Interviewer: The target is a GIY-YIG nuclease family protein from Gordonibacter: MDDERKRQLKQAYGEREPAMGVLEMRCLATGERFLIASRDPRATENGLVARFDGGNHPNKRLQALWSEHGHGGFTFALIEELEYDDAREDHAEELQALLELCLEEHPEAKRVWR

The starting nanobody, numbered sequentially along its chain, is: EVQLVESGGGVVQPGGSLRLSCAASGFTISDKNLYWYRQAAGIERELIARITNGGYTGYVDSVKGRFTISRDNSENTMYLQMNSLRAEDTGLYYCAAEGVDEELFIMYYYWGQGTLVTVSS

Modelled complex:
Amino acid sequence: MDDERKRQLKQAYGEREPAMGVLEMRCLATGERFLIASRDPRATENGLVARFDGGNHPNKRLQALWSEHGHGGFTFALIEELEYDDAREDHAEELQALLELCLEEHPEAKRVWR
Amino acid sequence: EVQLVESGGGVVQPGGSLRLSCAASGFTISDKNLYWYRQAAGIERELIARITNGGYTGYVDSVKGRFTISRDNSENTMYLQMNSLRAEDTGLYYCAAEGVDEELFIMYYYWGQGTLVTVSS
Repeated sequence: MDDERKRQLKQAYGEREPAMGVLEMRCLATGERFLIASRDPRATENGLVARFDGGNHPNKRLQALWSEHGHGGFTFALIEELEYDDAREDHAEELQALLELCLEEHPEAKRVWR
Repeated sequence: EVQLVESGGGVVQPGGSLRLSCAASGFTISDKNLYWYRQAAGIERELIARITNGGYTGYVDSVKGRFTISRDNSENTMYLQMNSLRAEDTGLYYCAAEGVDEELFIMYYYWGQGTLVTVSS
């Protein structure tokens, strides 16, 4: 029966509830910091790596740094977390507001996305 | 309703092959980067393969040369061809699609429910 199989899969693999928040890319060679709001920081990191490795990210400065230094020349860190009680709701405006606050607190930082 | 639905999982012997499909509905994949993740029991899911909207592919070392990711934008579907399967490939396989909200500058992801691949004698 599908129900028993579904329960077994949930017991074995669990459900995923990502931390939401502001992800920072930091270039180790220059100290430059770039911020992006993310509903799923690990997936966003994977997506950014794919975009920069493809050589065509819209942020030309960040792309140039990536092309010069590679993945190993950067760190990725979640610097602020959005607390939420319902992962099913759209938190995009809250995440944007959190990003704006991070940029105000860190005036040297730039946006990942333009 | 936006959905990704994986299919093609099953039980296979070591050395065998499977082809997974990831069908999207409620959105088009043509401008999206797409991913396959794998989750072994008790472990966090891990990225194993990616394909960009421009067709560039990437793989983790443990699957290079054995797995091939592809996309068919006209069928709104992504695939993972898995050859030379090993016991350590056993797990729940998820597809994911990446979108960008250009107004709010937020990256977001659609996830499938997973399809189980069991590699055993």

All structures and binding outcomes here are computed rather than measured.

The binder's Y108, in CDR3, only grazes target R39. With Y108L, would the predicted complex be more or less stable?

Designer: Less stable, with no reliable pose. So light a contact doesn't explain the loss. The start remains our template, the best design so far.

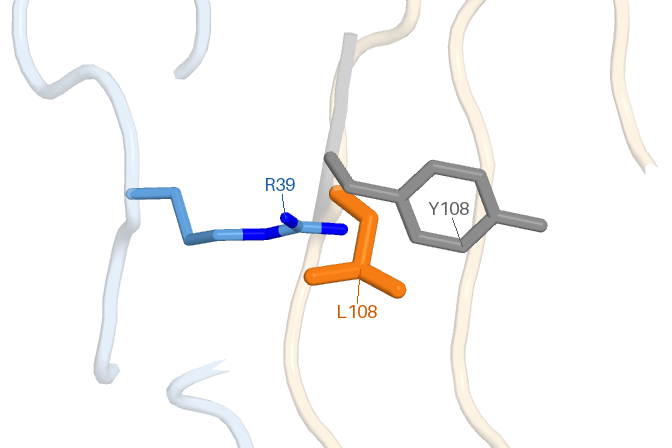
Y108L beside target R39, with the old side chain gray, the new one orange and the target blue. Dashes in these pictures mark polar contacts in a single prediction; some don't hold up in repeat predictions, and the text doesn't count them.

Interviewer: V100 in CDR3 rests against target W113. V100T: keep or toss?

Designer: Toss; predicted binding worsens, and the binder's placement is uncertain. Threonine is similar in size, so its hydroxyl may be unwelcome beside the tryptophan ring.

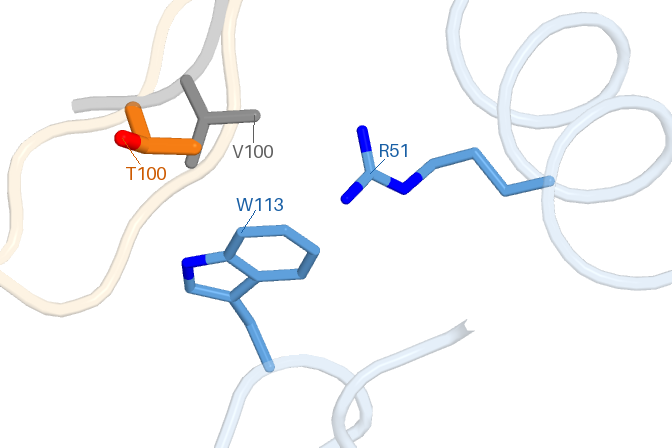
V100T with target R51 and W113.

Interviewer: In CDR3, L104 touches target A92, M107 meets target I36, G47 and L48, and Y109 packs against target A43 and T44, hydrogen-bonding to their backbone. Would L104Q, M107D and Y109K together change binding?

Designer: Yes, it is predicted to be far weaker, with no dependable pose. Burying new charges may be costly, but no single mutation can be blamed.

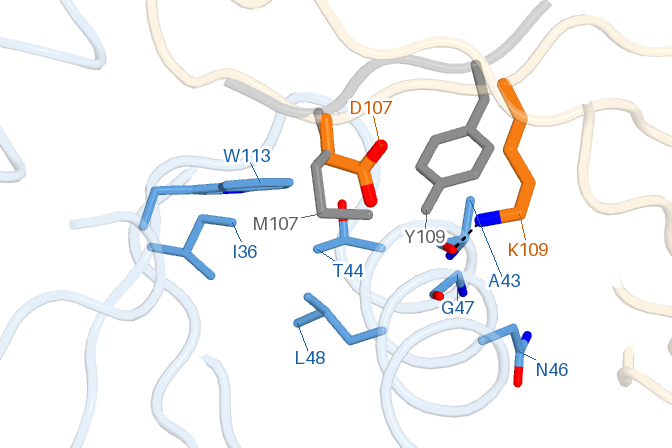
M107D and Y109K near target I36, A43, T44, G47 and L48.

Interviewer: R50 in CDR2 touches target A50 and forms a salt bridge with target D53, while E98 in CDR3 pairs with target R51. Would R50L with E98Y make the complex more or less stable?

Designer: Far less stable in the prediction, which settles on no clear arrangement. Losing both charge pairs is a plausible cause.

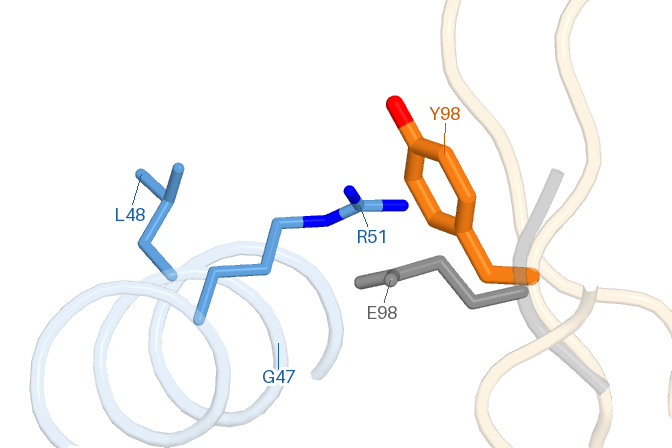
E98Y, laid onto the earlier pose, with target G47, L48 and R51.

Interviewer: N33 in CDR1 just brushes target R51. Keep or toss N33F?

Designer: Keep; predicted binding improves, and this variant becomes the template. The ring lies against target A50 and R51, probably covering the alanine's methyl and the arginine's hydrocarbon stem better than asparagine can.

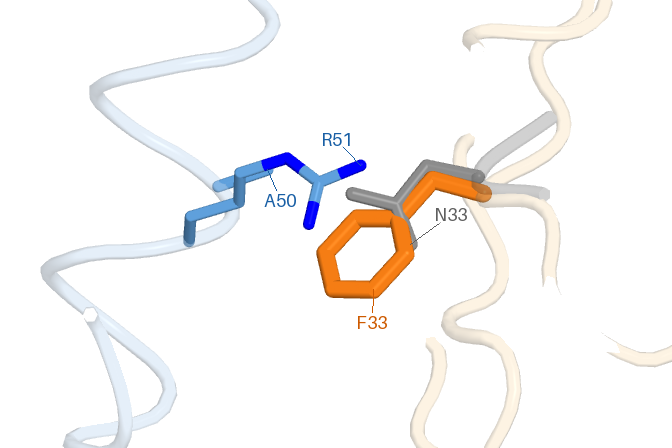
N33F with target A50 and R51.

Interviewer: Besides that F33 contact, the binder has I106 against target A37 and A92, and M107 against target G47, L48 and W113. Would F33D, I106L and M107L leave it binding differently?

Designer: Yes, far more weakly by prediction, and without a trustworthy pose. Losing the ring may contribute, as may the reshaped CDR3 side chains.

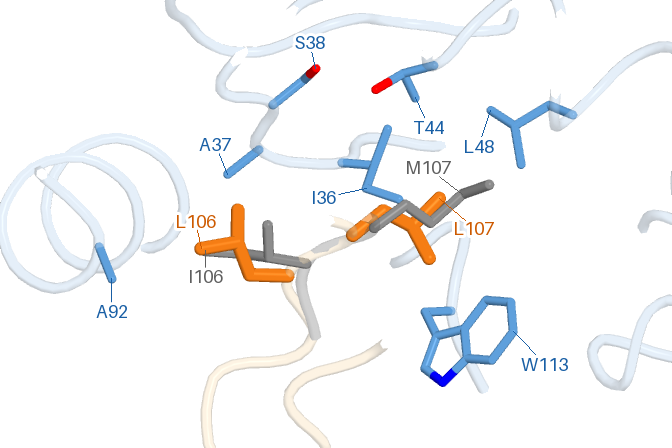
M107L and I106L near target A37, L48, A92 and W113.

Interviewer: The template's L104 skims target A92 and Q96. Its Y109 contacts target A43 and T44, hydrogen-bonding to the former's backbone. With L104R and Y109Q, is the complex more or less stable?

Designer: More stable, as modelled, so both join the template. R104 forms a salt bridge with target E93, and Q109 still touches target A43. The charge pair may help, though the mutations aren't separated.

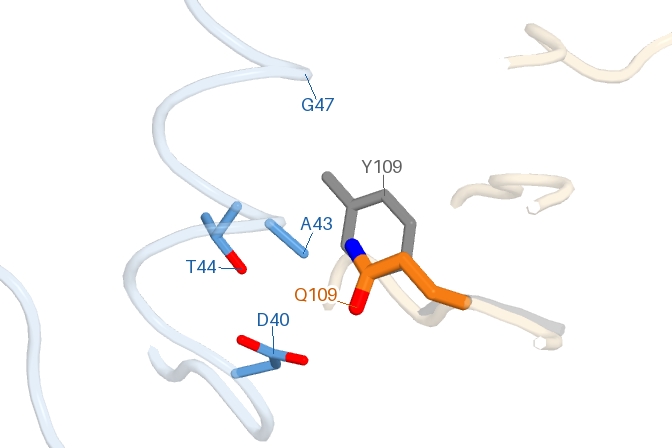
Y109Q with target D40, A43, T44 and G47.

Interviewer: F105 in CDR3 leans on target W113 and R114. Is F105N one to keep or toss?

Designer: Keep; computed binding improves, and the template takes it. N105 hydrogen-bonds to the backbone of target V112 and W113, pairs backbone to backbone with target A37, and contacts target L99, R111 and W113. A small amide likely satisfies backbone groups that a phenyl ring cannot. Nearby, binder E102, R104 and M107 gain contacts too.

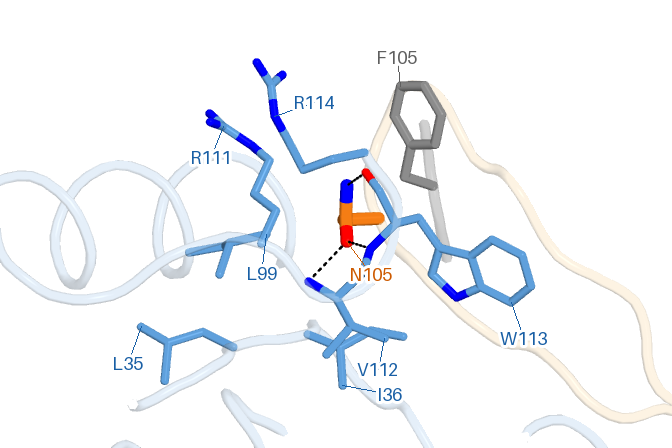
F105N among target L99, R111, V112, W113 and R114.

Interviewer: Binder E98 holds target R51 through a salt bridge and a backbone hydrogen bond. Would E98L alter binding?

Designer: Yes, it is expected to be far weaker, and no convincing pose emerges. This mutation stands alone, suggesting that the negative charge facing that arginine matters greatly.

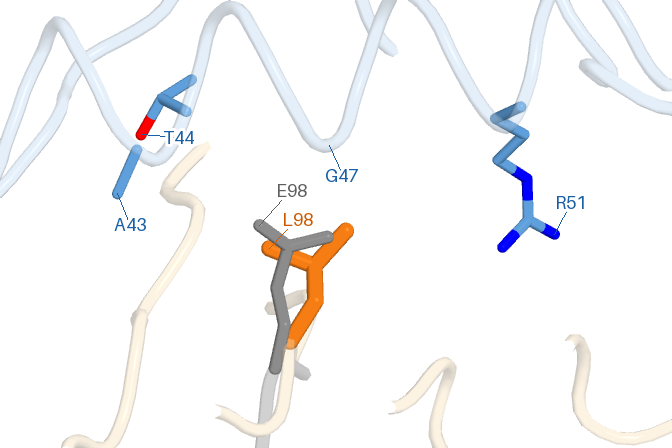
E98L with target A43, T44, G47 and R51.

Interviewer: N53 in CDR2 has no lasting contact with the target. Would N53D make the complex more or less stable?

Designer: About equally stable in the prediction. Aspartate finds no regular partner either, which probably explains it. The template keeps N53.

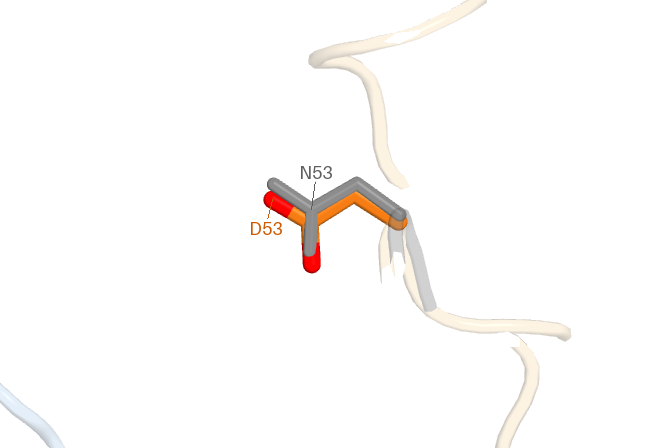
N53D, with no target residue close enough to draw.

Interviewer: Binder F33 still covers target A50 and R51. F33D alone: keep or toss?

Designer: Toss; modelled binding worsens. D33 makes a salt bridge with target R51, while binder M107 loses touch with that arginine. The added charge pair apparently doesn't repay the ring's lost packing.

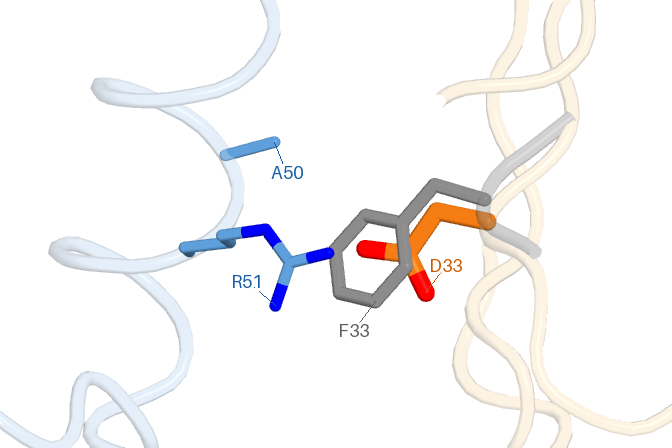
F33D with target A50 and R51.

Interviewer: In CDR3, I106 touches target A92, and M107 spans target I36, T44, G47, L48 and R51. Q109 meets target A43 and hydrogen-bonds to target T44. Would I106E, M107A and Q109P change binding?

Designer: Yes, it is predicted to be stronger, making this the template. E106 contacts target A37 and L95, with a salt bridge to target R39 and a hydrogen bond to target Q96. A107 touches target T44 and bonds backbone to backbone with target A37 and R39. P109 sits against target D40 and A43.

Binder R104 loses some contacts, while binder Y35, A41 and G42 gain some. The loop may fit the target's backbone better, but the credit belongs to the set.

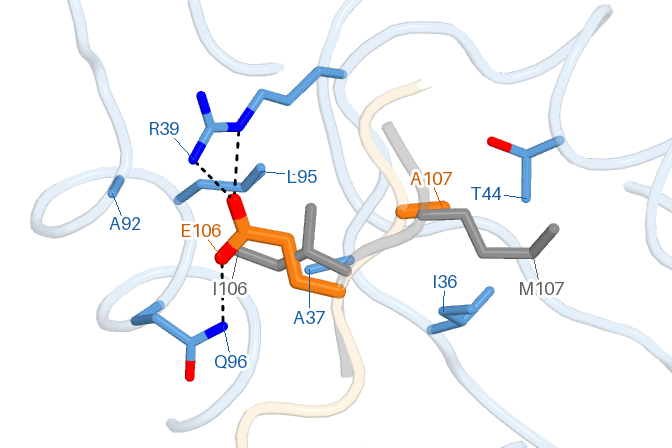
M107A and I106E near target A37, R39, T44, L95 and Q96.

Interviewer: E102 in CDR3 lies against target W113 and R114. N105 bonds to the target backbone at L35, A37, V112 and W113, and P109 touches target D40 and A43. With E102W, N105V and P109W, is the complex more or less stable?

Designer: Far less stable, as computed, and the pose shifts. W102 meets target P58 and W113, W109 meets target A43 and G47, and V105 retains only target W113. Losing asparagine's hydrogen bonds may hurt, as may accommodating the bulky tryptophans.

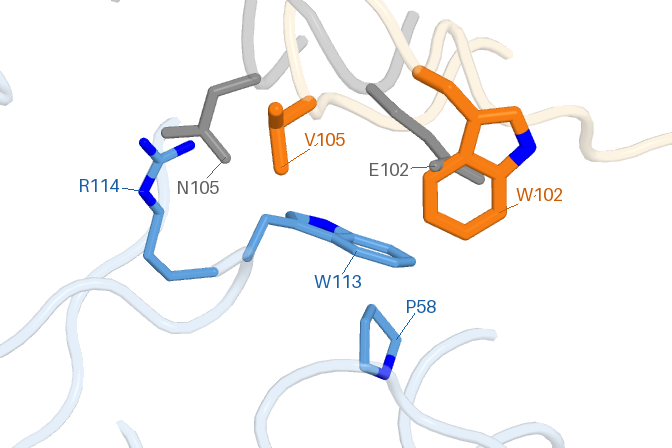
N105V and E102W with target P58, W113 and R114, the old binder laid onto the new pose.

Interviewer: Binder E106 pairs with target R39 and contacts target A37, L95 and Q96. Keep or toss E106V?

Designer: Either; predicted binding is essentially unaffected, and E106 stays. Valine packs against target L95 and Q96, and neighbouring contacts rearrange, perhaps offsetting the lost salt bridge.

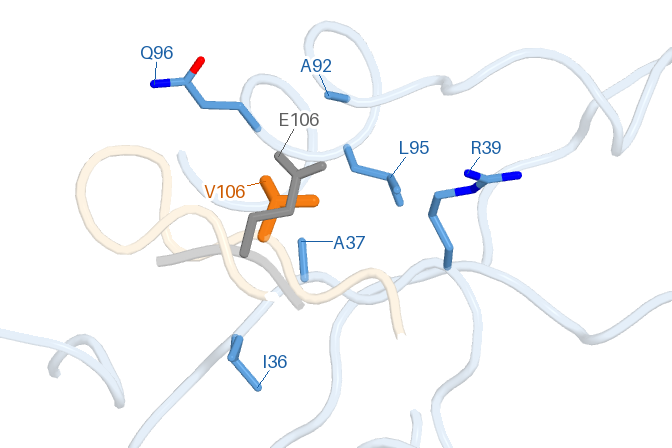
E106V near target A37, R39, L95 and Q96.

Interviewer: Binder P109 rests on target D40 and A43. Would the P109Q variant bind any differently?

Designer: No, essentially no differently in the prediction, so P109 stays. Glutamine keeps target A43 and hydrogen-bonds to target T44, while binder A107 and Y108 lose contacts with target R39. These changes may cancel.

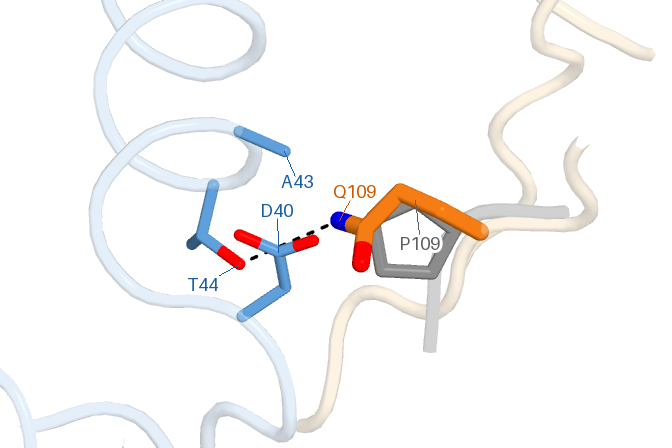
P109Q with target D40, A43 and T44.

Interviewer: In CDR1, F33 contacts target A50, R51 and N56, and Y35 touches target G47. In CDR3, E102 meets target W113 and R114. Would F33H, Y35L and E102P make the complex more or less stable?

Designer: Far less stable by prediction, with the placement unresolved. Poorer CDR1 packing or a proline-constrained CDR3 could be responsible; the variant can't distinguish them.

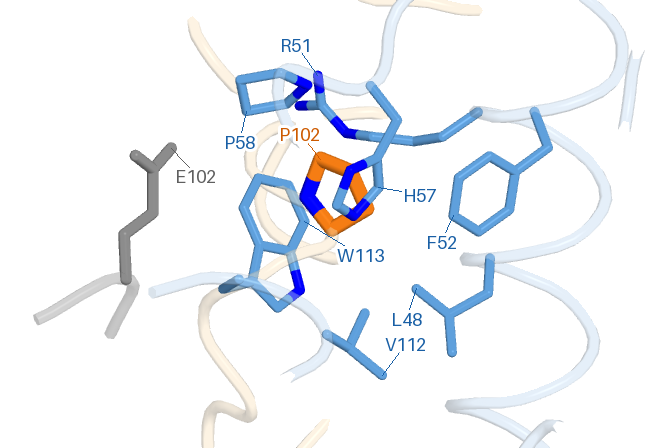
E102P, laid onto the earlier pose, near target H57, P58, V112 and W113.

Interviewer: Which design ranks best overall?

Designer: The one carrying N33F, L104R, F105N, I106E, M107A and Y109P. It has a confidently modelled interface and is predicted to bind far better than the start: EVQLVESGGGVVQPGGSLRLSCAASGFTISDKFLYWYRQAAGIERELIARITNGGYTGYVDSVKGRFTISRDNSENTMYLQMNSLRAEDTGLYYCAAEGVDEERNEAYPYWGQGTLVTVSS

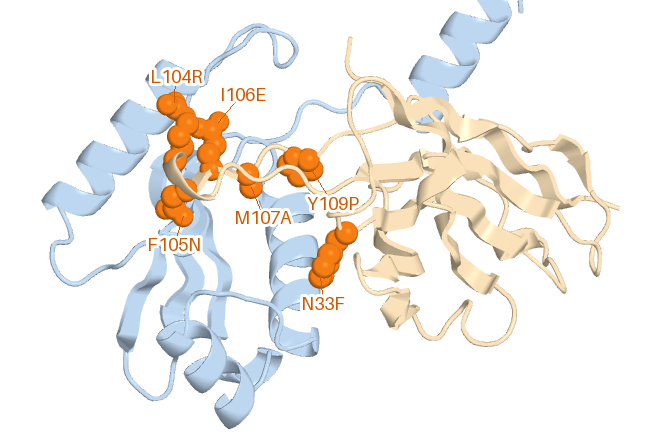
The final complex, target pale blue and binder pale orange, with side chains that differ from the start as orange spheres.

Interviewer: What does this target want from a binder?

Designer: The predictions favor glutamate at binder position 98 and phenylalanine at 33, offering target R51 both charge and packing. Around target W113, they favor valine at 100 and asparagine at 105, with its hydrogen bonds to the target's backbone. Tyrosine beats leucine at 108. The binder's framework also meets target A12, Y13, D40 and N46, though no mutation probes those contacts.

Binder R104 and A107 are favored only within combinations. Position 106 accepts glutamate or valine, and 109 proline or glutamine. The predictions argue against removing the charge at 98, putting threonine at 100, or trading the ring at 33 for aspartate, even when that buys a salt bridge.